Tuning a minibinder against a Leptospira DUF695 protein

The target is a DUF695 domain-containing protein from Leptospira, and the sequence used may be just one domain of it.

Target sequence: MKIEHPDRKNLKIQDKWTVLNGDHSGKPLVVRLNIWAASIKGHPQYSQRVGIALPLRSASEQMPDLNAVEDYLFDHAQKDNAAIIVAIVTFPDVREFTLYYNDTTQLAPLLANLQKQFPQFQFQHYLKADPEWLGYGEFQQ

Starting binder, 64 residues: MFRLPPPSIVYLFWLVQSGATDEEIEAAIEESGIDGDFSDPPDENEAFAKLMRLLRIYRRRRRR

Here is the predicted structure of the unmutated complex.
């Protein structure tokens, strides 16, 4: 029996987050994970996993700017349900936002504006087809 | 139990910081299946800069 997901236009993204803490090889890993996103895992309209990563220099030195980047991405990447931010991964000297995209034609304008707004950061991004949301599933374990 | 992030820039960055060889990192890049147009960052974060260079080298070698 196939699970039907709400159509993108009817999707109501919920702010239900948890914090996962890890330590790998003596290096701390912090993941903020949207646990509501489990309810739409594998949604056929959100099959492209996108990561947006930025290198960090010092957490205390960059904290107000990092909060602003986060606010910007929530305000602009999720606009019109173009993407869903499912995780924010913090590791020593790198932060990465994990998203699942509906319309990747919106990605290039988003990244260009992000870089213009925050010239002090060098954003890098990648795409990976992930229709089963295996990447999201790795966070759930 | 600790879990690694999924195949991603942050996962590959962890490999660089853990002292993995260039060959091990390149193999992980191939296995990751991630794609992107990676730029050279400033030298302020050496491990991140190294990762971006290896990603760019890998993309060029796929054209050989």
């Amino acid at each position: 029996m196939k699970i039907e997901h709400p159509d993108r236009k009817n999707l109501k993204i919920q702010d239900k987050w948890t914090v996962l803490n890890g330590d790998h090889s003596g290096k701390p890993l912090v993941v903020r994970l949207n646990i509501w996103a489990a309810s739409i895992k594998g949604h056929p309209q959100y099959s492209q996993r996108v990561g947006i990563a930025l290198p960090l220099r010092s957490a205390s030195e960059q904290m107000p700017d990092l909060n602003a980047v986060e606010d910007y991405l929530f305000d602009h990447a999720q606009k019109d349900n173009a993407a869903i931010i499912v995780a924010i991964v913090t590791f020593p000297d790198v932060r990465e936002f994990t998203l699942y995209y509906n319309d990747t034609t919106q990605l290039a304008p988003l990244l260009a504006n992000l870089q213009k707004q925050f010239p002090q950061f060098q954003f890098q991004h990648y795409l990976k087809a992930d229709p089963e949301w295996l990447g999201y599933g790795e966070f759930q374990q | 139990m600790f879990r690694l992030p999924p195949p991603s820039i942050v996962y590959l960055f962890w490999l660089v910081q853990s002292g993995a060889t260039d060959e091990e990192i390149e193999a992980a890049i191939e296995e990751s299946g991630i794609d992107g147009d990676f730029s050279d960052p400033p030298d302020e974060n050496e491990a991140f800069a190294k990762l971006m260079r290896l990603l760019r080298i890998y993309r060029r070698r796929r054209r050989r």

The site lies mostly on target strands, which include His24, Leu29, Phe91, Val94, Glu96 and Gln124 to Lys128, with neighbouring loops and a helix bearing Glu138 and Phe139. All structures and outcomes here are computed predictions, and none has been measured. Substitutions are always in the binder, and each variant is compared with the parent sequence, the best design up to that point.

1. Problem: Binder Arg3 only grazes target Glu138, while Ile9, in the first helix, rests on target Ala53, Gln124 and Tyr126. What does Arg3Phe+Ile9Phe do? Solution: It scores far below the parent sequence. Phe3 finds target Leu20, Leu29 and Val31, and Phe9 keeps the old partners while adding target His125. A ring may be too bulky at position 9, but the contacts do not explain the loss, and neither substitution is isolated.

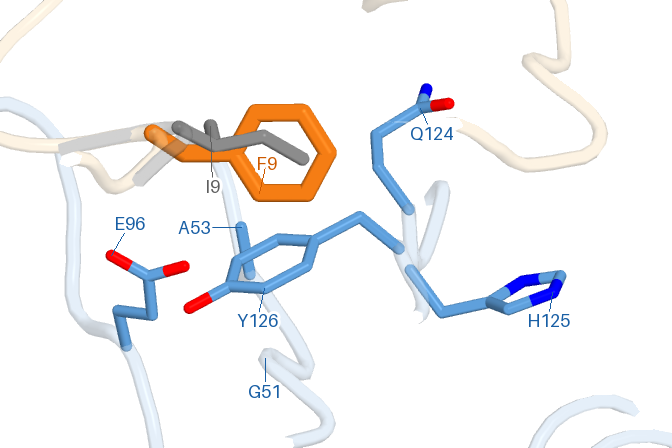
Ile9Phe beside target Ala53, Glu96 and Gln124 to Tyr126, with the old side chain gray, the new one orange and target residues blue. These views use one predicted model apiece and draw its polar contacts as dashes; the description keeps to bonds found in a majority of the models.

2. Problem: Binder Trp14 lies against target His24 and Phe91, and Ile34 against target Tyr126. How does Trp14Tyr+Ile34Thr fare? Solution: Predicted binding is greatly reduced, and the binder cannot be placed reliably. Both substitutions put a smaller, hydroxyl-bearing side chain against aromatic surface, so either might weaken the packing.

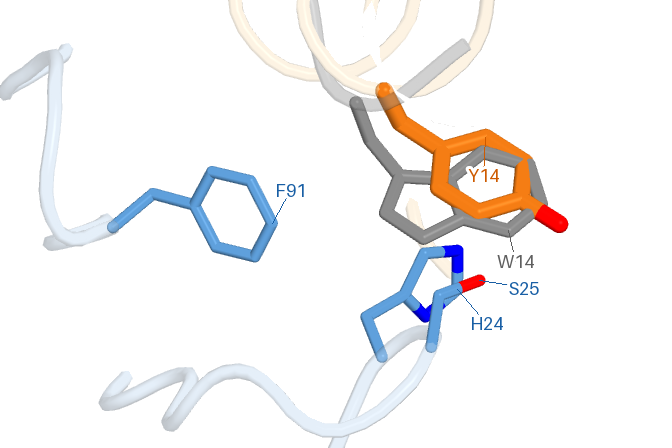
Trp14Tyr with target His24, Ser25 and Phe91.

3. Problem: Binder Ser32 brushes target Lys128, and Gly36 makes light contact with target His125 and Tyr126. What follows from Ser32Glu+Gly36Asn? Solution: The variant comes out far behind in the prediction, with no dependable placement. Glutamate near lysine looks attractive, but the loop may need glycine's small size or backbone freedom. Without a trustworthy structure, that remains a guess.

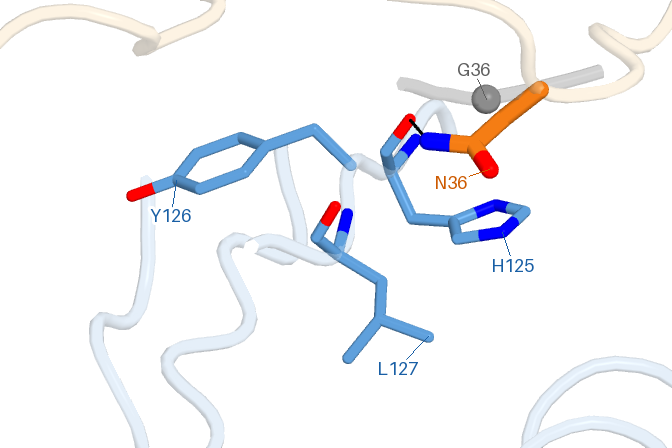
Gly36Asn with target His125, Tyr126 and Leu127.

4. Problem: Binder Leu4, in the N-terminal tail, touches target His24. Does Leu4Val make a difference? Solution: Predicted binding is essentially unchanged, and the parent sequence stays. Valine reaches the same histidine, so a shorter aliphatic side chain appears sufficient.

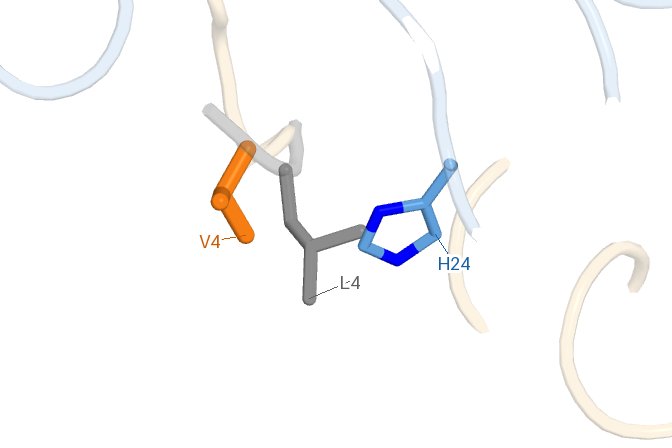
Leu4Val with target His24.

5. Problem: Binder Pro6 sits on the target helix at Gly135, Glu138 and Phe139, and Phe38 leans on target Tyr126. Where does Pro6Tyr+Phe38Leu land? Solution: It scores below the parent sequence. Tyr6 finds no lasting partner and Leu38 merely skims target Gln124. The tail gains other contacts, but binder Glu35's predecessor position, Asp35, loses its backbone bond to target Leu127, and binder Ser39 loses a hydrogen bond to target Gln124. Loosening along this strand may account for the decline.

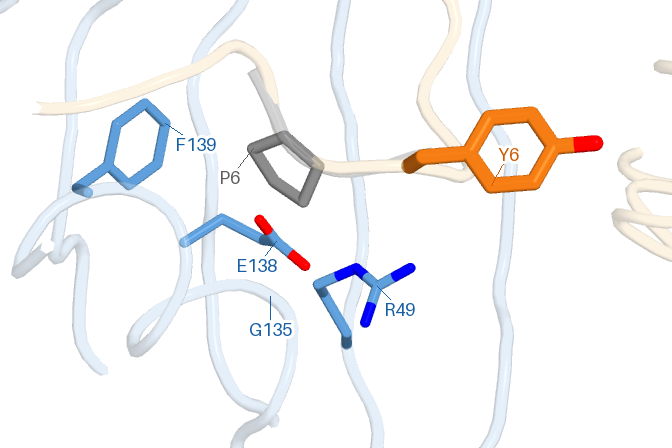
Pro6Tyr with target Arg49, Gly135, Glu138 and Phe139.

6. Problem: Binder Val10 nestles against target Val89, Phe91 and Glu96. Binder Asn45 contacts target Pro55 and hydrogen-bonds to the backbone of target Leu56 and Asp93. What comes of Val10Asn+Asn45Ala? Solution: The variant falls far behind in the prediction, and its position on the target is uncertain. A polar amide probably suits the largely greasy patch poorly, and alanine cannot make side-chain hydrogen bonds. Either could be responsible.

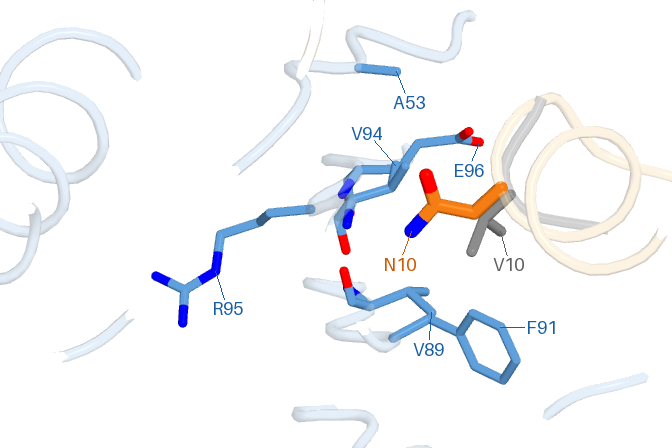
Val10Asn, laid onto the parent's pose, with target Ala53, Val89, Phe91 and Val94 to Glu96.

7. Problem: Binder Ser8, just before the first helix, contacts target Tyr126. What is the effect of Ser8Ala? Solution: Predicted binding drops sharply. Ala8 only brushes target Glu96 and Tyr126, and binder Pro6 and Phe38 also lose contacts. Serine often caps the start of a helix, so its hydroxyl may hold this segment in shape, although the contacts alone do not show this.

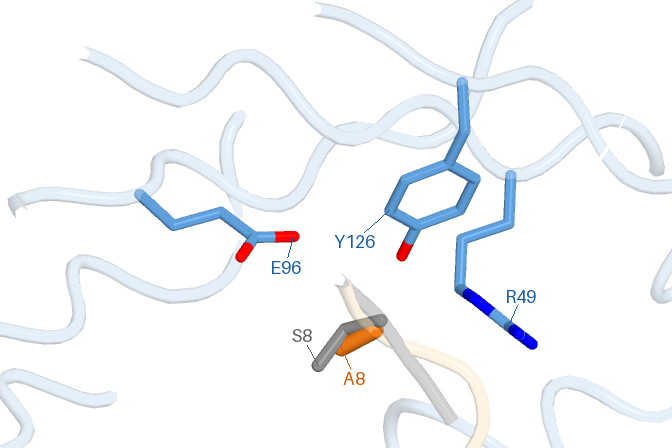
Ser8Ala with target Arg49, Glu96 and Tyr126.

8. Problem: Binder Trp14 covers target His24 and Phe91, and Asp35 bonds backbone to backbone with target Leu127. How does Trp14Phe+Asp35Glu compare? Solution: It scores above the parent sequence and replaces it. Both positions keep their partners. Binder Ser8 gains a hydrogen bond to target Glu96 and Ile9 reaches target His125, though binder Glu44 loses its salt bridge to target Arg57. The smaller nonpolar ring may let the helix settle better, but the credit belongs to the pair.

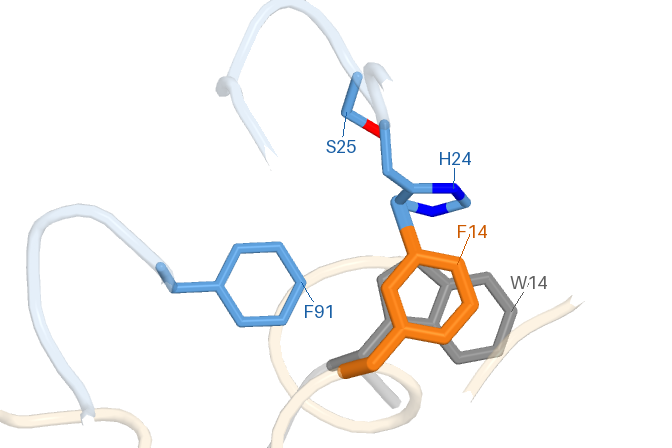
Trp14Phe with target His24, Ser25 and Phe91.

9. Problem: Binder Ile9 now contacts target Ala53 and Gln124 to Tyr126, and Met52 also rests on target Gln124. What happens with Ile9Tyr+Met52Asn? Solution: Predicted binding is much reduced. Asn52 hydrogen-bonds to target Gln124, but Tyr9 lacks the His125 contact, and binder Ser8 and Asn45 each lose hydrogen bonding. As in variant 1, a ring at position 9 may crowd the interface, though losing methionine's packing could matter too.

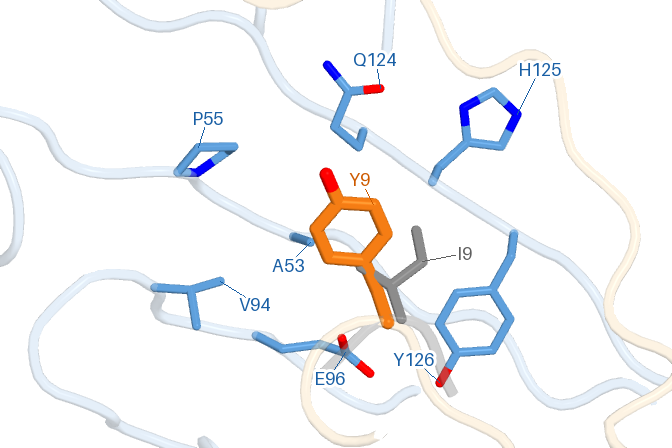
Ile9Tyr with target Ala53, Pro55, Val94, Glu96 and Gln124 to Tyr126.

10. Problem: Binder Pro7 offers a backbone hydrogen bond to target Arg49, and Phe13 lies on target Phe91, Asp93 and Val94. What does Pro7Ser+Phe13Tyr bring? Solution: The variant comes out ahead in the prediction and becomes the parent sequence. Ser7 adds a side-chain hydrogen bond to target Arg49 and touches target Lys128. Tyr13 gives up target Phe91 but hydrogen-bonds to Asp93 while staying on Val94. Each new hydroxyl finds a charged partner, so both plausibly contribute.

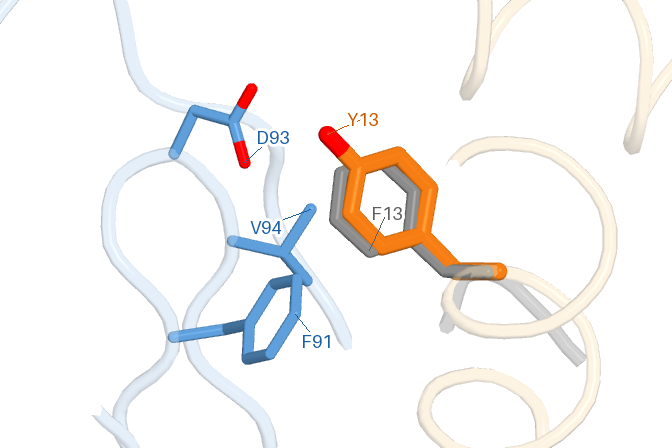
Phe13Tyr with target Phe91, Asp93 and Val94.

11. Problem: Binder Arg3 now makes a salt bridge and a backbone bond with target Glu138 and touches target Gln141, while Leu4 rests on target Leu29 and Val89. How does Arg3Phe+Leu4His do? Solution: It scores below the parent sequence. Phe3 moves onto the patch around target Leu20, Leu29 and Val31, where binder Phe2 loses contacts, and His4 only skims target Glu138 and Phe139. The tail seems to sacrifice its salt bridge for a patch it already occupied.

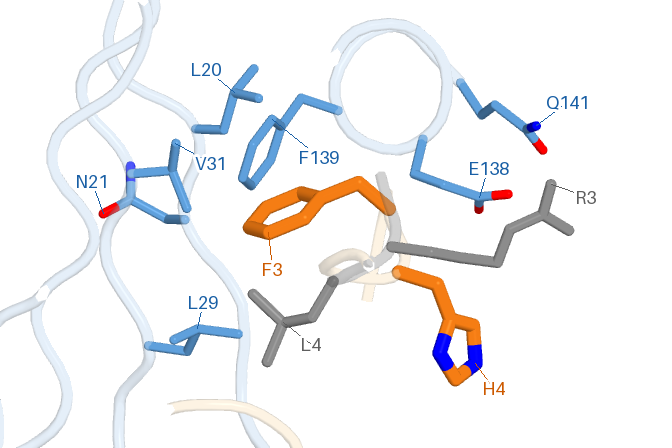
Arg3Phe+Leu4His with target Leu20, Leu29, Val31, Glu138 and Phe139.

12. Problem: Binder Phe2 covers target Leu20 to Gly22, Leu29, Val31 and Phe139. What changes with Phe2Ile? Solution: The two designs score about level, so Phe2 stays. Ile2 keeps all those partners except Phe139, and its backbone bonds to target Asp23 and His24, while binder Arg3 loses its backbone bond to target Glu138. The patch apparently accepts either hydrophobic shape.

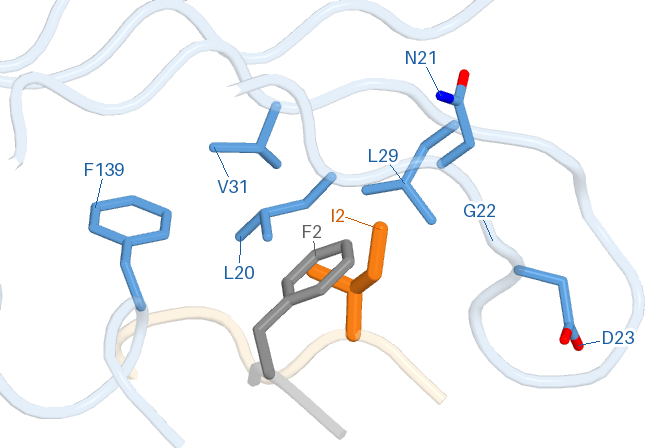
Phe2Ile with target Leu20 to Asp23, Leu29, Val31 and Phe139.

13. Problem: Binder Tyr13 hydrogen-bonds to target Asp93 and lies against target Val94. What is the result of Tyr13Glu? Solution: Predicted binding is reduced. Glu13 still touches target Val94, but the hydrogen bond is gone and its negative charge sits close to Asp93. Repulsion and the missing ring are the likely costs.

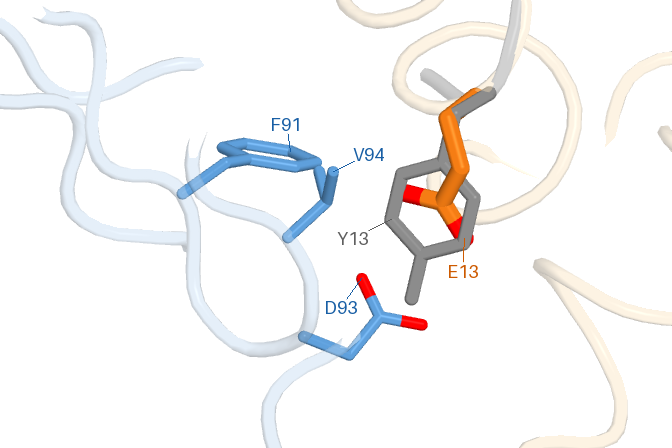
Tyr13Glu with target Phe91, Asp93 and Val94.

14. Problem: Binder Glu35 pairs with the backbone of target Leu127. How does Glu35Ile turn out? Solution: It comes out roughly even in the prediction, and Glu35 is kept. Isoleucine makes the same backbone bond, which suggests that the main chain does the work here.

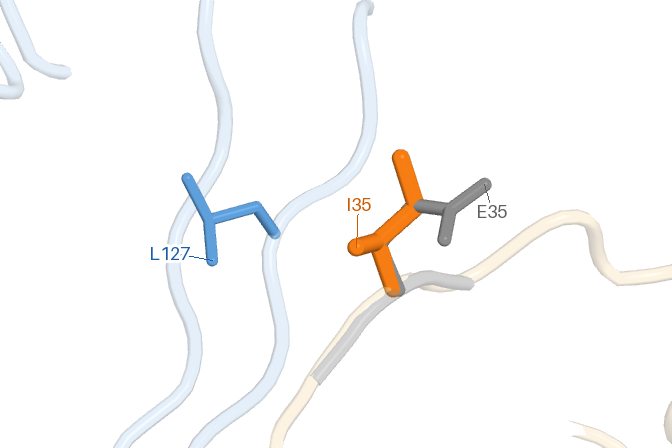
Glu35Ile with target Leu127.

15. Problem: Binder Ile9 sits among target Ala53 and Gln124 to Tyr126, and Phe14 against target His24 and Phe91. What about Ile9Lys+Phe14Val? Solution: The variant scores far below the parent sequence. Lys9 hydrogen-bonds to the backbone of target His125 but leaves Ala53 and Gln124, while Val14 keeps its partners with a smaller surface. Poorer hydrophobic packing at either position could explain the loss.

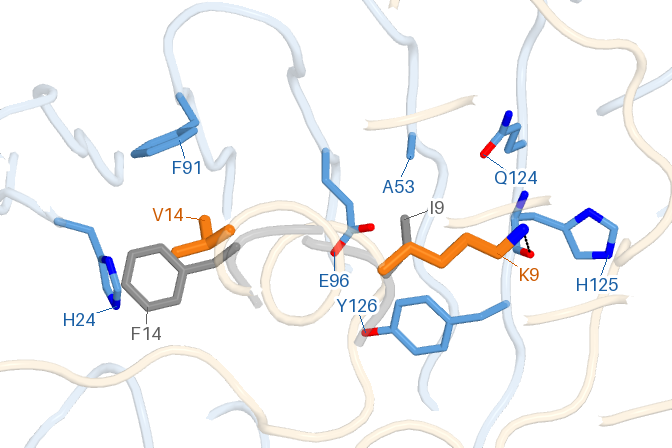
Ile9Lys+Phe14Val with target His24, Ala53, Phe91, Glu96 and Gln124 to Tyr126.

16. Problem: Binder Asp43, in a loop, has no consistent contact with the target. What does Asp43Phe do? Solution: Predicted binding is improved, and the substitution is carried forward. Phe43 settles against target Pro55, Gln122 and Gln124, while binder Pro42 and Asn45 give up contacts there. The ring probably covers this uncharged surface more effectively than they did.

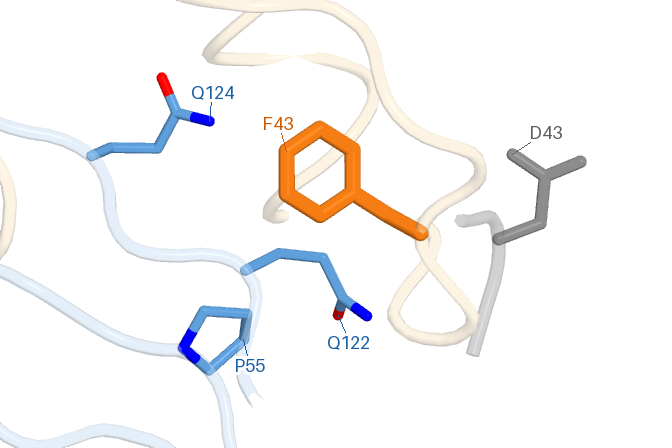
Asp43Phe with target Pro55, Gln122 and Gln124.

Variant 16 is the best design overall. It carries Pro7Ser+Phe13Tyr+Trp14Phe+Asp35Glu+Asp43Phe, scores far above the starting binder and has a confidently predicted interface.

Final sequence: MFRLPPSSIVYLYFLVQSGATDEEIEAAIEESGIEGDFSDPPFENEAFAKLMRLLRIYRRRRRR

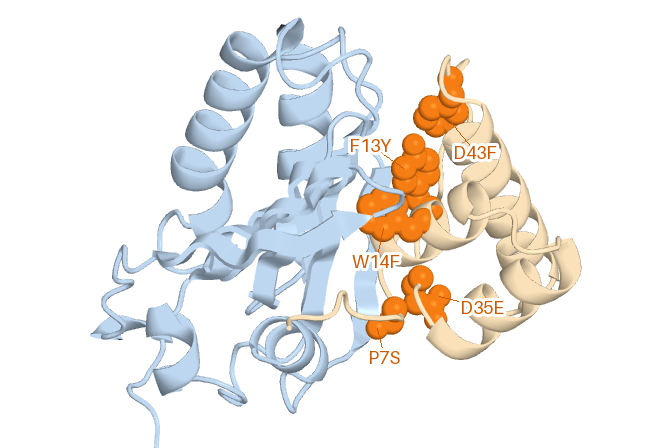
The final complex, with the target pale blue, the binder pale orange and side chains that differ from the start as orange spheres.

The predictions favor a hydrophobic centre with well-matched polar groups around it. In the binder's first helix, that means Ile9 against target Ala53 and Tyr126, Val10 near target Val94 and Glu96, and Phe14 against target His24 and Phe91. They favor hydroxyl groups at binder Ser7, facing target Arg49, at Ser8, and at Tyr13, facing target Asp93, along with an aromatic ring at position 43 beside target Pro55. In the tail, binder position 2 accepts phenylalanine or isoleucine, position 4 accepted valine early on, and Arg3 suits target Glu138. Binder position 35 seems to need mainly its backbone bond to target Leu127.

The clearest things to avoid in the binder are alanine at position 8 and glutamate at position 13. Rings or lysine at 9, asparagine at 10, tyrosine or valine at 14, phenylalanine at 3 and the loop changes at 34, 36, 38 and 45 also accompany weaker predicted binding, but each is tested only alongside another substitution.